Substitutions in a minibinder designed against an OsmC family peroxiredoxin

The target is an OsmC family peroxiredoxin from Chloroflexota.

Target sequence: MGELLVVRQNSDFGTVILAAEAEHPSDMELAPVEDIRSLTPYGMLLASLGCCTAIVLHTYAQAHGLLLADVQLRLTYERAFARDCEHCESEEEYQESIKQEITLEGQLSPAERKRLLRVADYCPIHKILSEGIQIKSSLAEETPKAAEQKA

Starting binder sequence: GDSEFMRAVFKRFIEVIKRAAEKGNKAILLIYLPPFKAWFAEFGRLSGDDEVREALEELRKALSSSDLFESVEIIVDPNDPNKFEIILRPRN

Predicted starting complex, target first:
């Protein structure tokens, strides 16, 4: 299945991060993250995206006078079979995706909620994940040879 | 414009980190550092060097605002203020 991570942030900078520790995550299995070492690499990725999104939403709301009181980002990393792949001739049949479910609490009109949804895409982590990024790997140089002796 | 929004984003990052430090919540504080650095790269492209250095000093103060760490250092590459290291020494 995948990873599940929840970020909650209120307008007064209070933040809670919850993670599921089970292979089959559900809301009933969420616990506060008290030690970052309990997160998997995918959990850290989801946390970075959710935390960034919460900042963007609150910042935009404050700048435009939107009455946003609380944001919850529920993020899952999913892997699913490609059901309809027009160009899958010799490629992998699995599709990987991140689902980010946004809950907005506040005195917000439907139009304001729709605008905040579009604003969620401003995060550079969102951009990197949706567009991809080049990765270059190399070996570091080895340690220099032994030093000279003193006189 | 974009510069004003970026400054507001960094201000909120700093306040969230500061609130986590005040509550002694090291996990929240540390989780926010990678997304802060991602935004910092974008901020540096749109801002002058003085604004970048001021933002880093605000981060240092926020990280130091509690007794979570024995020391906090931010080391900035002298040739690129967008390249920096955050060194946090634990108390235990």

All structures and effects described here come from computational prediction, and real binding may differ.

The first mutant combines I28E and Y32K in the binder's second helix. Ile28 rests on target Thr15 and Ile17, while Tyr32 hydrogen-bonds to target Gln9 and lies against Thr15, Cys51 and Ile55. Introduced into the starting design, the pair produces a large loss in predicted binding, and no reliable complex emerges. Burying two charges on this largely nonpolar surface is probably costly.

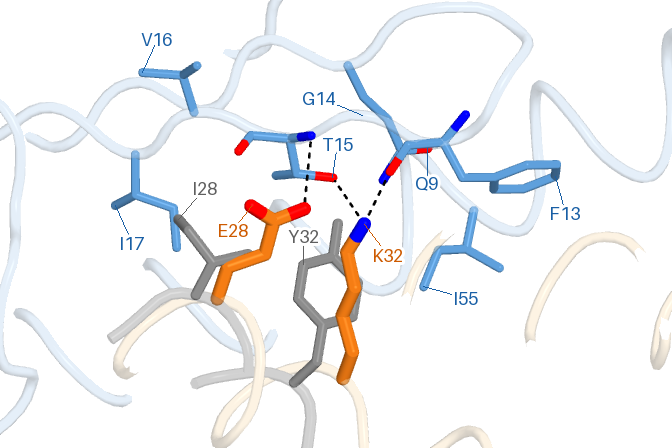
Y32K and I28E near target Gln9, Thr15, Ile17 and Ile55, with old side chains in gray, new ones in orange and target residues in blue. The close-ups each come from a single predicted structure, whose polar contacts are dashed; the text counts only contacts that most of the models share.

The next mutant carries R12K and L29A. Arg12, in the first helix, hydrogen-bonds to target Gln9 and the Asn10 backbone and touches Phe13, Ile55 and His58; Leu29 has no consistent partner. In short, the prediction is worse binding. Lys12 keeps only target Phe13, and binder Arg19 loses its salt bridge to target Asp12. Lysine may be unable to reproduce arginine's spread of hydrogen bonds.

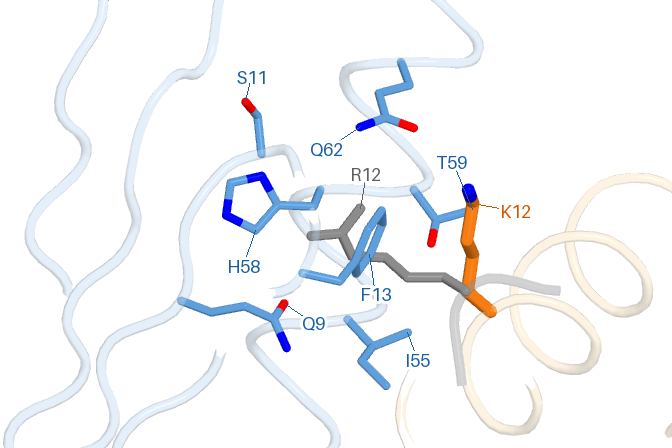
R12K beside target Gln9, Phe13, Ile55 and His58.

F13H, P34F and P90L are tried together. Binder Phe13 contacts target Ile55, Pro34 grazes target Ser48, and Pro90 lies off the interface. With these in place, the target is predicted to be engaged less well than by the starting design. His13 keeps its contact and Phe34 reaches target Ser48 and Ile125, but binder Arg12 loses both hydrogen bonds. Which substitution is responsible is unclear.

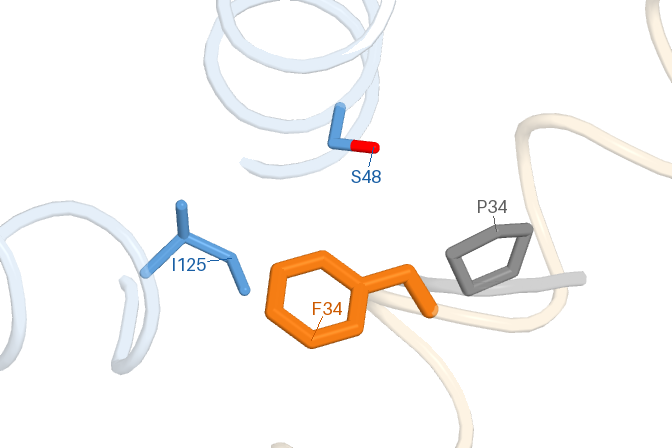
P34F with target Ser48 and Ile125.

R12Y, P34H and P35Q alter the same arginine and two prolines, of which Pro34 skims target Ser48 and Pro35 sits on Ser48 and Cys52. The set produces a loss in modelled binding. Tyr12 lies along target Phe13, Ile55, His58 and Gln62, His34 finds no partner, and Gln35 bonds to the target Ser48 backbone. That new bond may not repay the two that the arginine made.

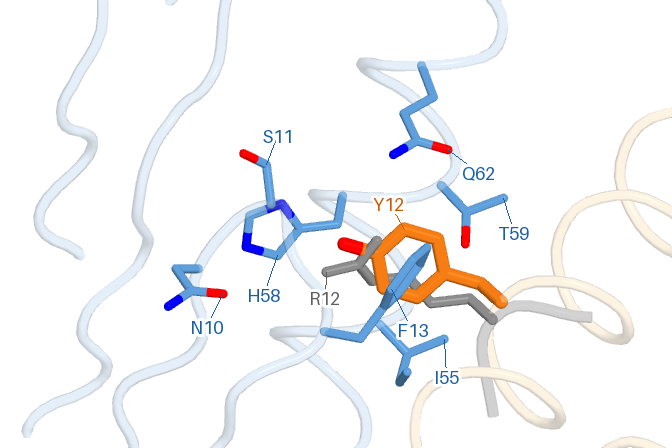
R12Y among target Phe13, Ile55, His58 and Gln62.

E15W, Y32T and A38S replace Glu15, which touches target Phe13; Tyr32, which spans target Gln9, Thr15, Cys51 and Ile55; and Ala38, which meets target Ile125. Much worse binding is the likely result. Trp15 makes no lasting contact, while Thr32 and Ser38 only brush target Ile55 and Pro124, respectively. Threonine seems too short to fill the tyrosine's place.

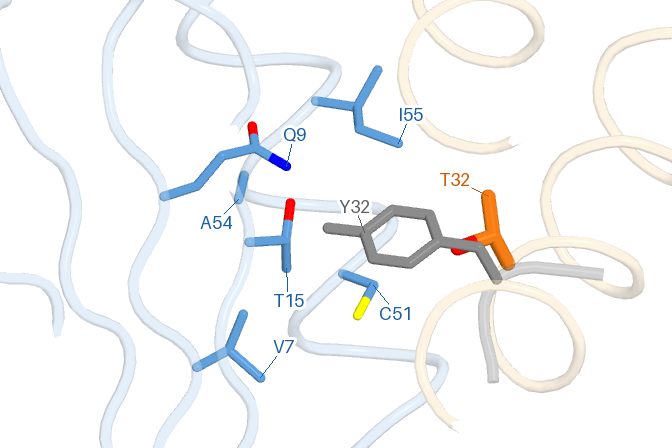
Y32T facing target Gln9, Thr15, Cys51 and Ile55.

F5Q and P35A remove a ring lying on target Thr59, Tyr60 and Tyr122 and the proline on target Ser48 and Cys52. This mutant is expected to engage the target far less well than the starting design, and it cannot be placed with confidence. Glutamine is plausibly too polar for the aromatic patch, although the smaller alanine may also contribute.

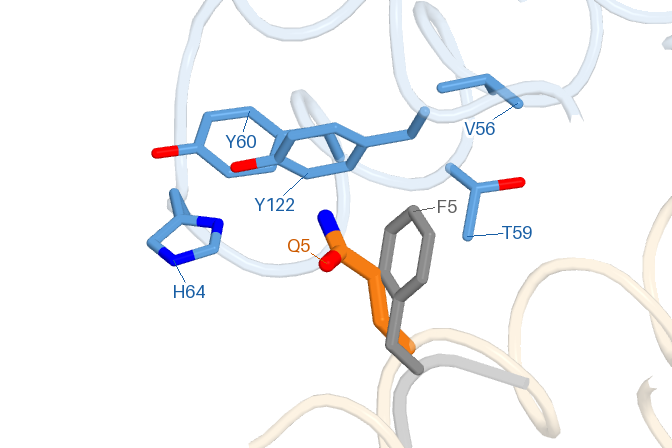
F5Q near target Thr59, Tyr60 and Tyr122, with the mutant overlaid on the earlier design's pose.

A27R, L30F and A38V enlarge three residues of the second helix. Ala27 contacts target Val33 and Glu34, Leu30 target Ile36, and Ala38 target Ile125. Together they produce a large predicted loss in binding, with no dependable binding mode. The added bulk may hold the helix away from the target.

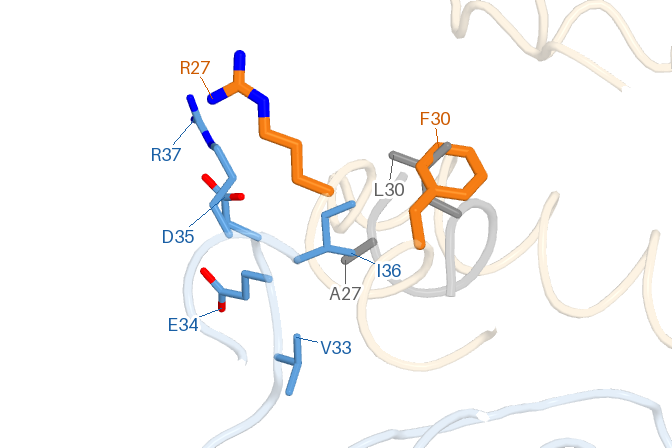
A27R and L30F by target Val33, Glu34 and Ile36, superimposed on the earlier design's pose.

Another mutant joins E15Q, K26S and P90L. Glu15 rests on target Phe13, whereas Lys26 and Pro90 have no regular partners. The forecast, in brief, is better binding, and all three are carried forward as the working design. Ser26 touches target Ile36 and hydrogen-bonds to the backbones of Glu34 and Ile36. Binder Ala27 also pairs with the target Glu34 backbone, and binder Asn25 settles against that residue. Gln15 makes only glancing contact, Leu90 makes none, and Arg12 trades its earlier hydrogen bonds for one to target Gln62. Serine probably lets the start of the helix dock against the target loop, though its effect is not isolated.

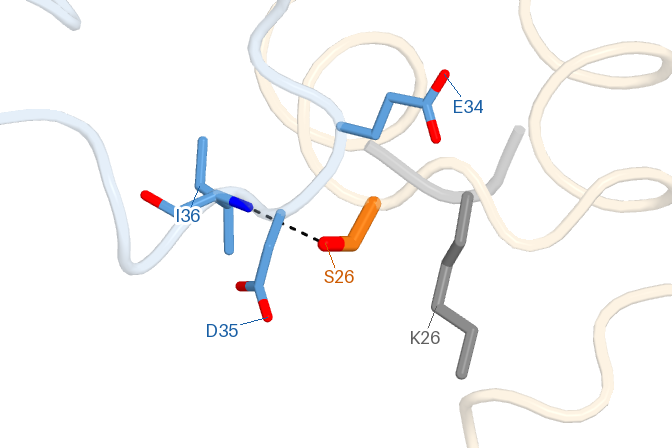
K26S alongside target Glu34, Asp35 and Ile36.

A8L, F13Y and A27Y come next. Ala8 grazes target Thr59, binder Phe13 meets target Ile55, and Ala27 nestles against target Val33, Glu34 and Asp35. With the three in place, modelled engagement is far poorer than for the working design, and the binder's position is uncertain. As with arginine earlier, a large residue at position 27 may crowd the target loop.

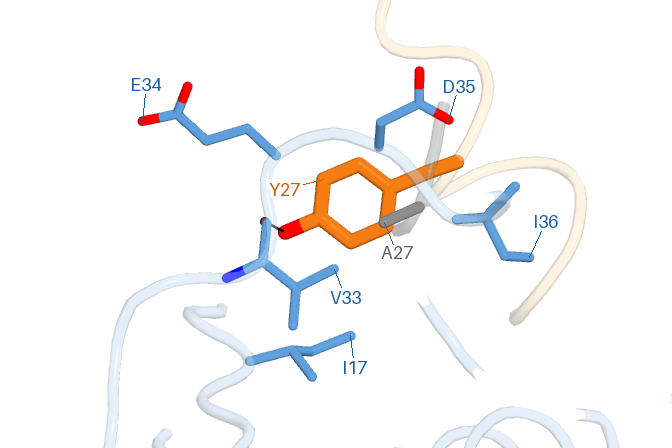
A27Y against target Val33, Glu34 and Asp35.

R12K, F13H and S26P change the arginine bonded to target Gln62, the phenylalanine on target Ile55 and the serine bound to the target loop. Introduced into the working design, they sharply reduce predicted binding. Lys12 and His13 still touch the target, but the Gln62 bond is gone. Pro26 scarcely reaches target Glu34, and binder Ala27 loses its backbone bond. Proline has neither an amide hydrogen nor a hydroxyl, which likely undoes the loop pairing.

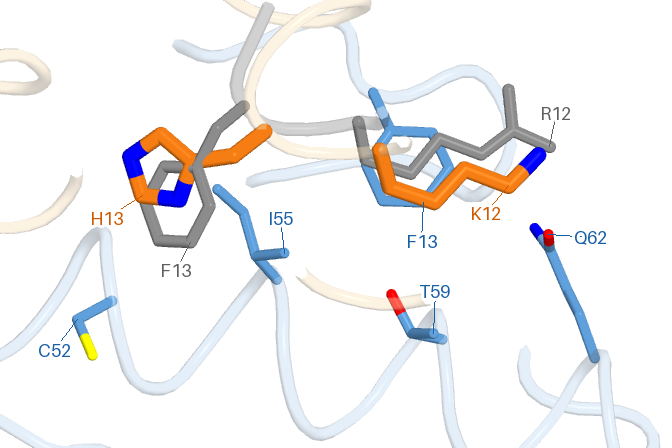
R12K and F13H near target Phe13, Ile55, Thr59 and Gln62.

R12E, I28T and A38D affect Arg12, on target Phe13 and Gln62; Ile28, on target Thr15 and Ile17; and Ala38, now on target Pro124. The expected outcome is much worse binding, without a trustworthy complex. All three positions adjoin nonpolar target side chains, which may tolerate acidic or small polar partners poorly.

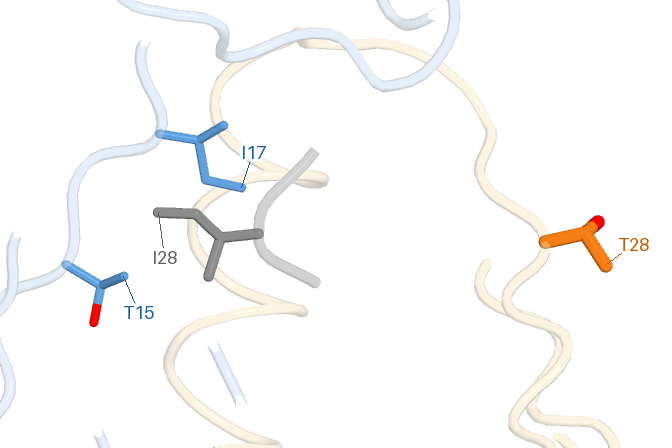
I28T beside target Thr15 and Ile17, laid onto the earlier design's pose.

R12I and I28H again replace the arginine at target Phe13 and Gln62 and the isoleucine at target Thr15 and Ile17. The target is predicted to be engaged far more weakly than by the working design, and no convincing arrangement is found. Isoleucine cannot hydrogen-bond to Gln62, and histidine may be too polar for the target strand; either could be responsible.

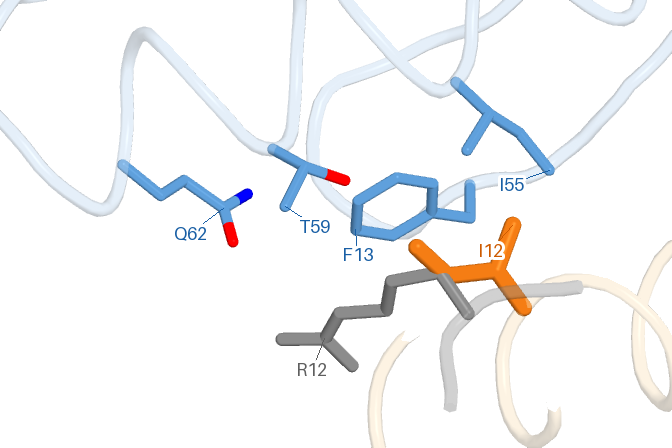
R12I near target Phe13, Ile55 and Gln62, shown on the earlier design's pose.

Y32T, P35N and S65E are then combined. Tyr32 hydrogen-bonds to target Gln9 and the Cys51 backbone and touches Ile55, Pro35 contacts target Cys52 and Ile125, and Ser65 is away from the interface. They produce a large loss in computed binding. Asn35 bonds to target Ser48, but neither Thr32 nor Glu65 holds a contact. Losing the tyrosine is again the likeliest cause.

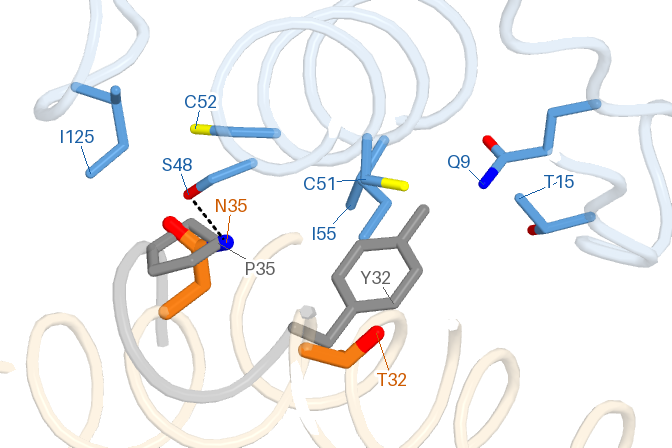
P35N and Y32T among target Gln9, Ser48, Cys51, Cys52 and Ile55.

P34F and P35D replace both prolines, the first lightly touching target Ser48 and the second lying on target Cys52 and Ile125. In short, binding is likely better, and both join the working design. Phe34 covers target Ser48 and Ile125, while Asp35 hydrogen-bonds to Ser48 and the Cys52 backbone. Binder Glu42 and Phe43 gain contact with target Pro124. The ring may take over the nonpolar packing while aspartate supplies a polar anchor. P34F also appeared in a poorer mutant, so it cannot be credited alone.

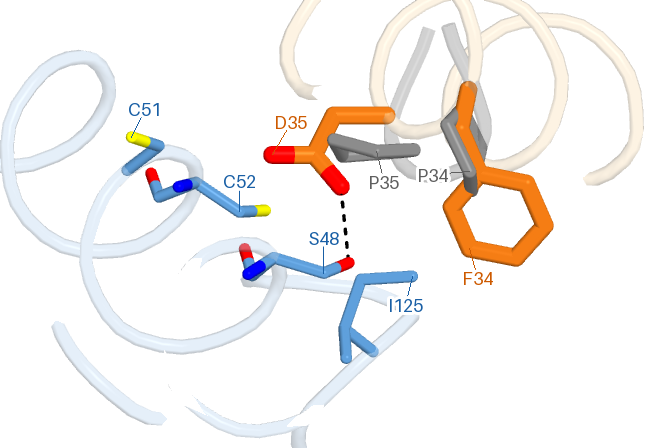
P35D and P34F with target Ser48, Cys52 and Ile125.

Q15K, A27P and E42Y follow. Gln15 skims target Asp12 and Phe13, Ala27 pairs with the target Glu34 backbone, and Glu42 touches target Pro124 and forms a salt bridge with Lys127. With these substitutions, expected engagement falls far below that of the working design, and the placement is unreliable. Proline cannot donate the backbone bond and tyrosine cannot form the salt bridge, so both are suspects.

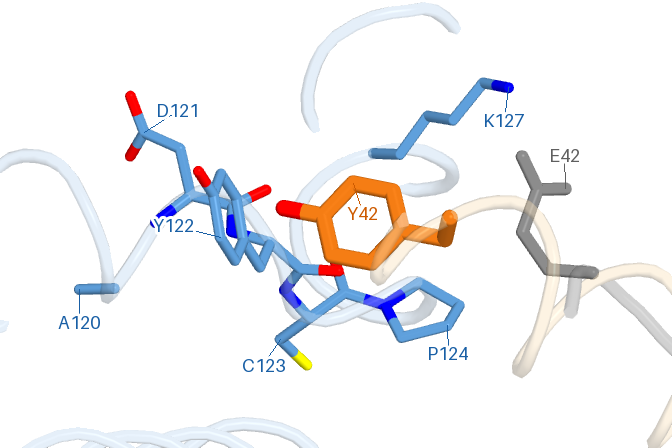
E42Y near target Pro124 and Lys127, overlaid on the earlier design's pose.

F13H and S64K change the binder residue on target Ile55 and a serine outside the interface. They produce essentially no net change in predicted binding and are not retained. His13 still meets target Ile55, and Lys64 has no partner. Histidine appears adequate here, suggesting that the earlier losses involving F13H owed more to the accompanying substitutions.

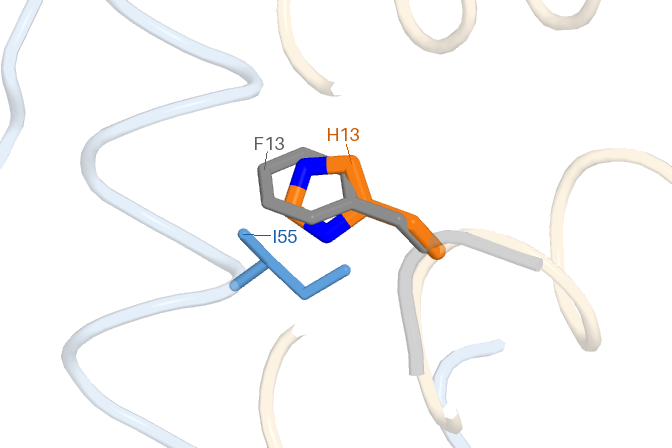
F13H next to target Ile55.

F5L, V9I and N25K alter Phe5, on target Thr59, Tyr60 and Tyr122; Val9, on target Thr59; and Asn25, on target Glu34. The prediction here is worse binding. Leu5 keeps all three partners and Ile9 adds target Val56, but Lys25 makes no steady contact and binder Ser26 loses its hold on the target loop. That loss may outweigh the extra packing.

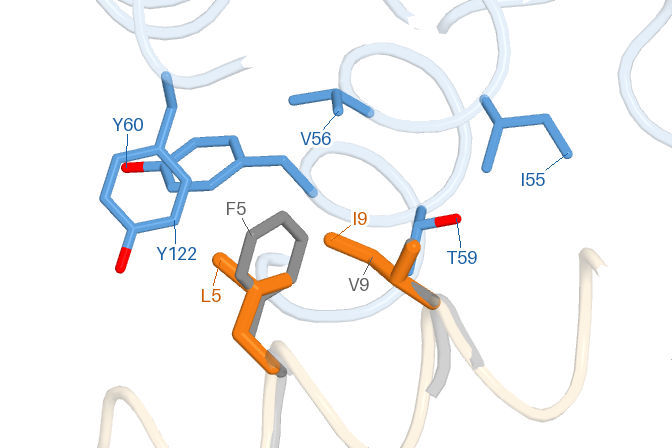
F5L and V9I facing target Val56, Thr59, Tyr60 and Tyr122.

In the mutant carrying V16L, S26R and D35L, the replaced valine grazes target Phe13, Thr15 and Ile55, the serine bonds to target Glu34 and Ile36, and the aspartate bonds to target Ser48 and Cys52. The target is modelled as engaged far less well than by the working design. Leu16 packs against target Phe13 and Ile55, and Leu35 against Cys51, Cys52 and Ile125, but Arg26 has no stable partner. Added nonpolar contact apparently cannot replace the hydrogen bonds lost at two sites.

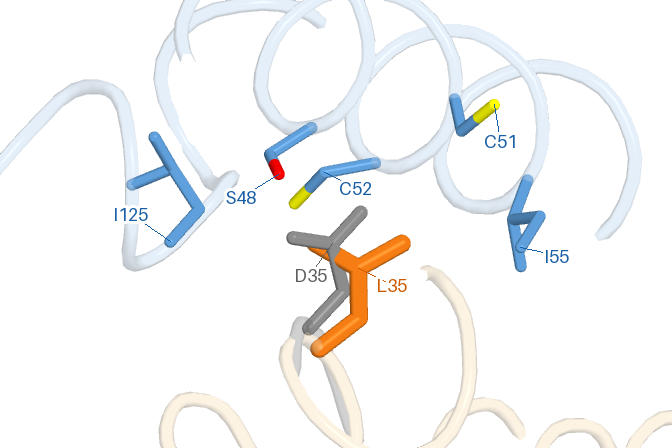
D35L among target Ser48, Cys51, Cys52 and Ile125.

The best design overall carries E15Q, K26S, P34F, P35D and P90L. It is predicted to bind better than the starting design, and its interface is modelled with confidence.

Final binder sequence: GDSEFMRAVFKRFIQVIKRAAEKGNSAILLIYLFDFKAWFAEFGRLSGDDEVREALEELRKALSSSDLFESVEIIVDPNDPNKFEIILRLRN

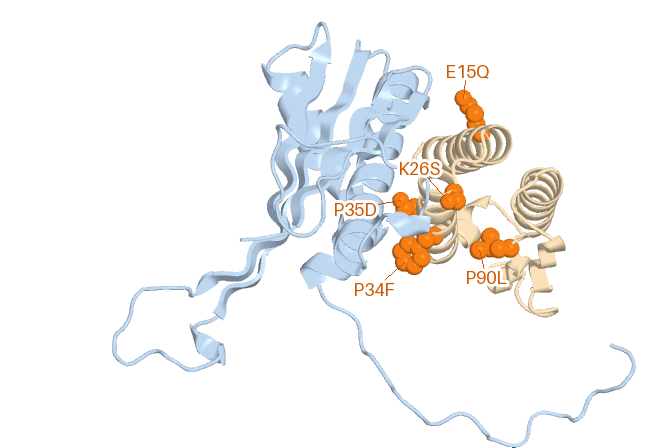
The final complex, with the target in pale blue, the binder in pale orange and side chains that differ from the start as orange spheres.

The predictions favor a binder whose second helix carries most of the interface, although every substitution was tested in combination. They favor Asn25 and small residues at 26 and 27, serine and alanine, against the target loop from Val33 to Ile36. Nonpolar Ile28, Leu30 and Ile31 follow, then a long, hydrogen-bonding aromatic at 32 that reaches target Gln9, Cys51 and Ile55. Phe34 and Asp35 together suit target Ser48, Cys52 and Ile125, while Trp39 and Glu42 meet target Pro124, the latter also pairing with Lys127. On the first helix, the predictions favor a large hydrophobe at 5 and arginine at 12, with some latitude at 13. They disfavor bulk or proline at 26 and 27, polar residues at 5 and 28, a short side chain at 32, and exchanging hydrogen bonds for nonpolar contact alone.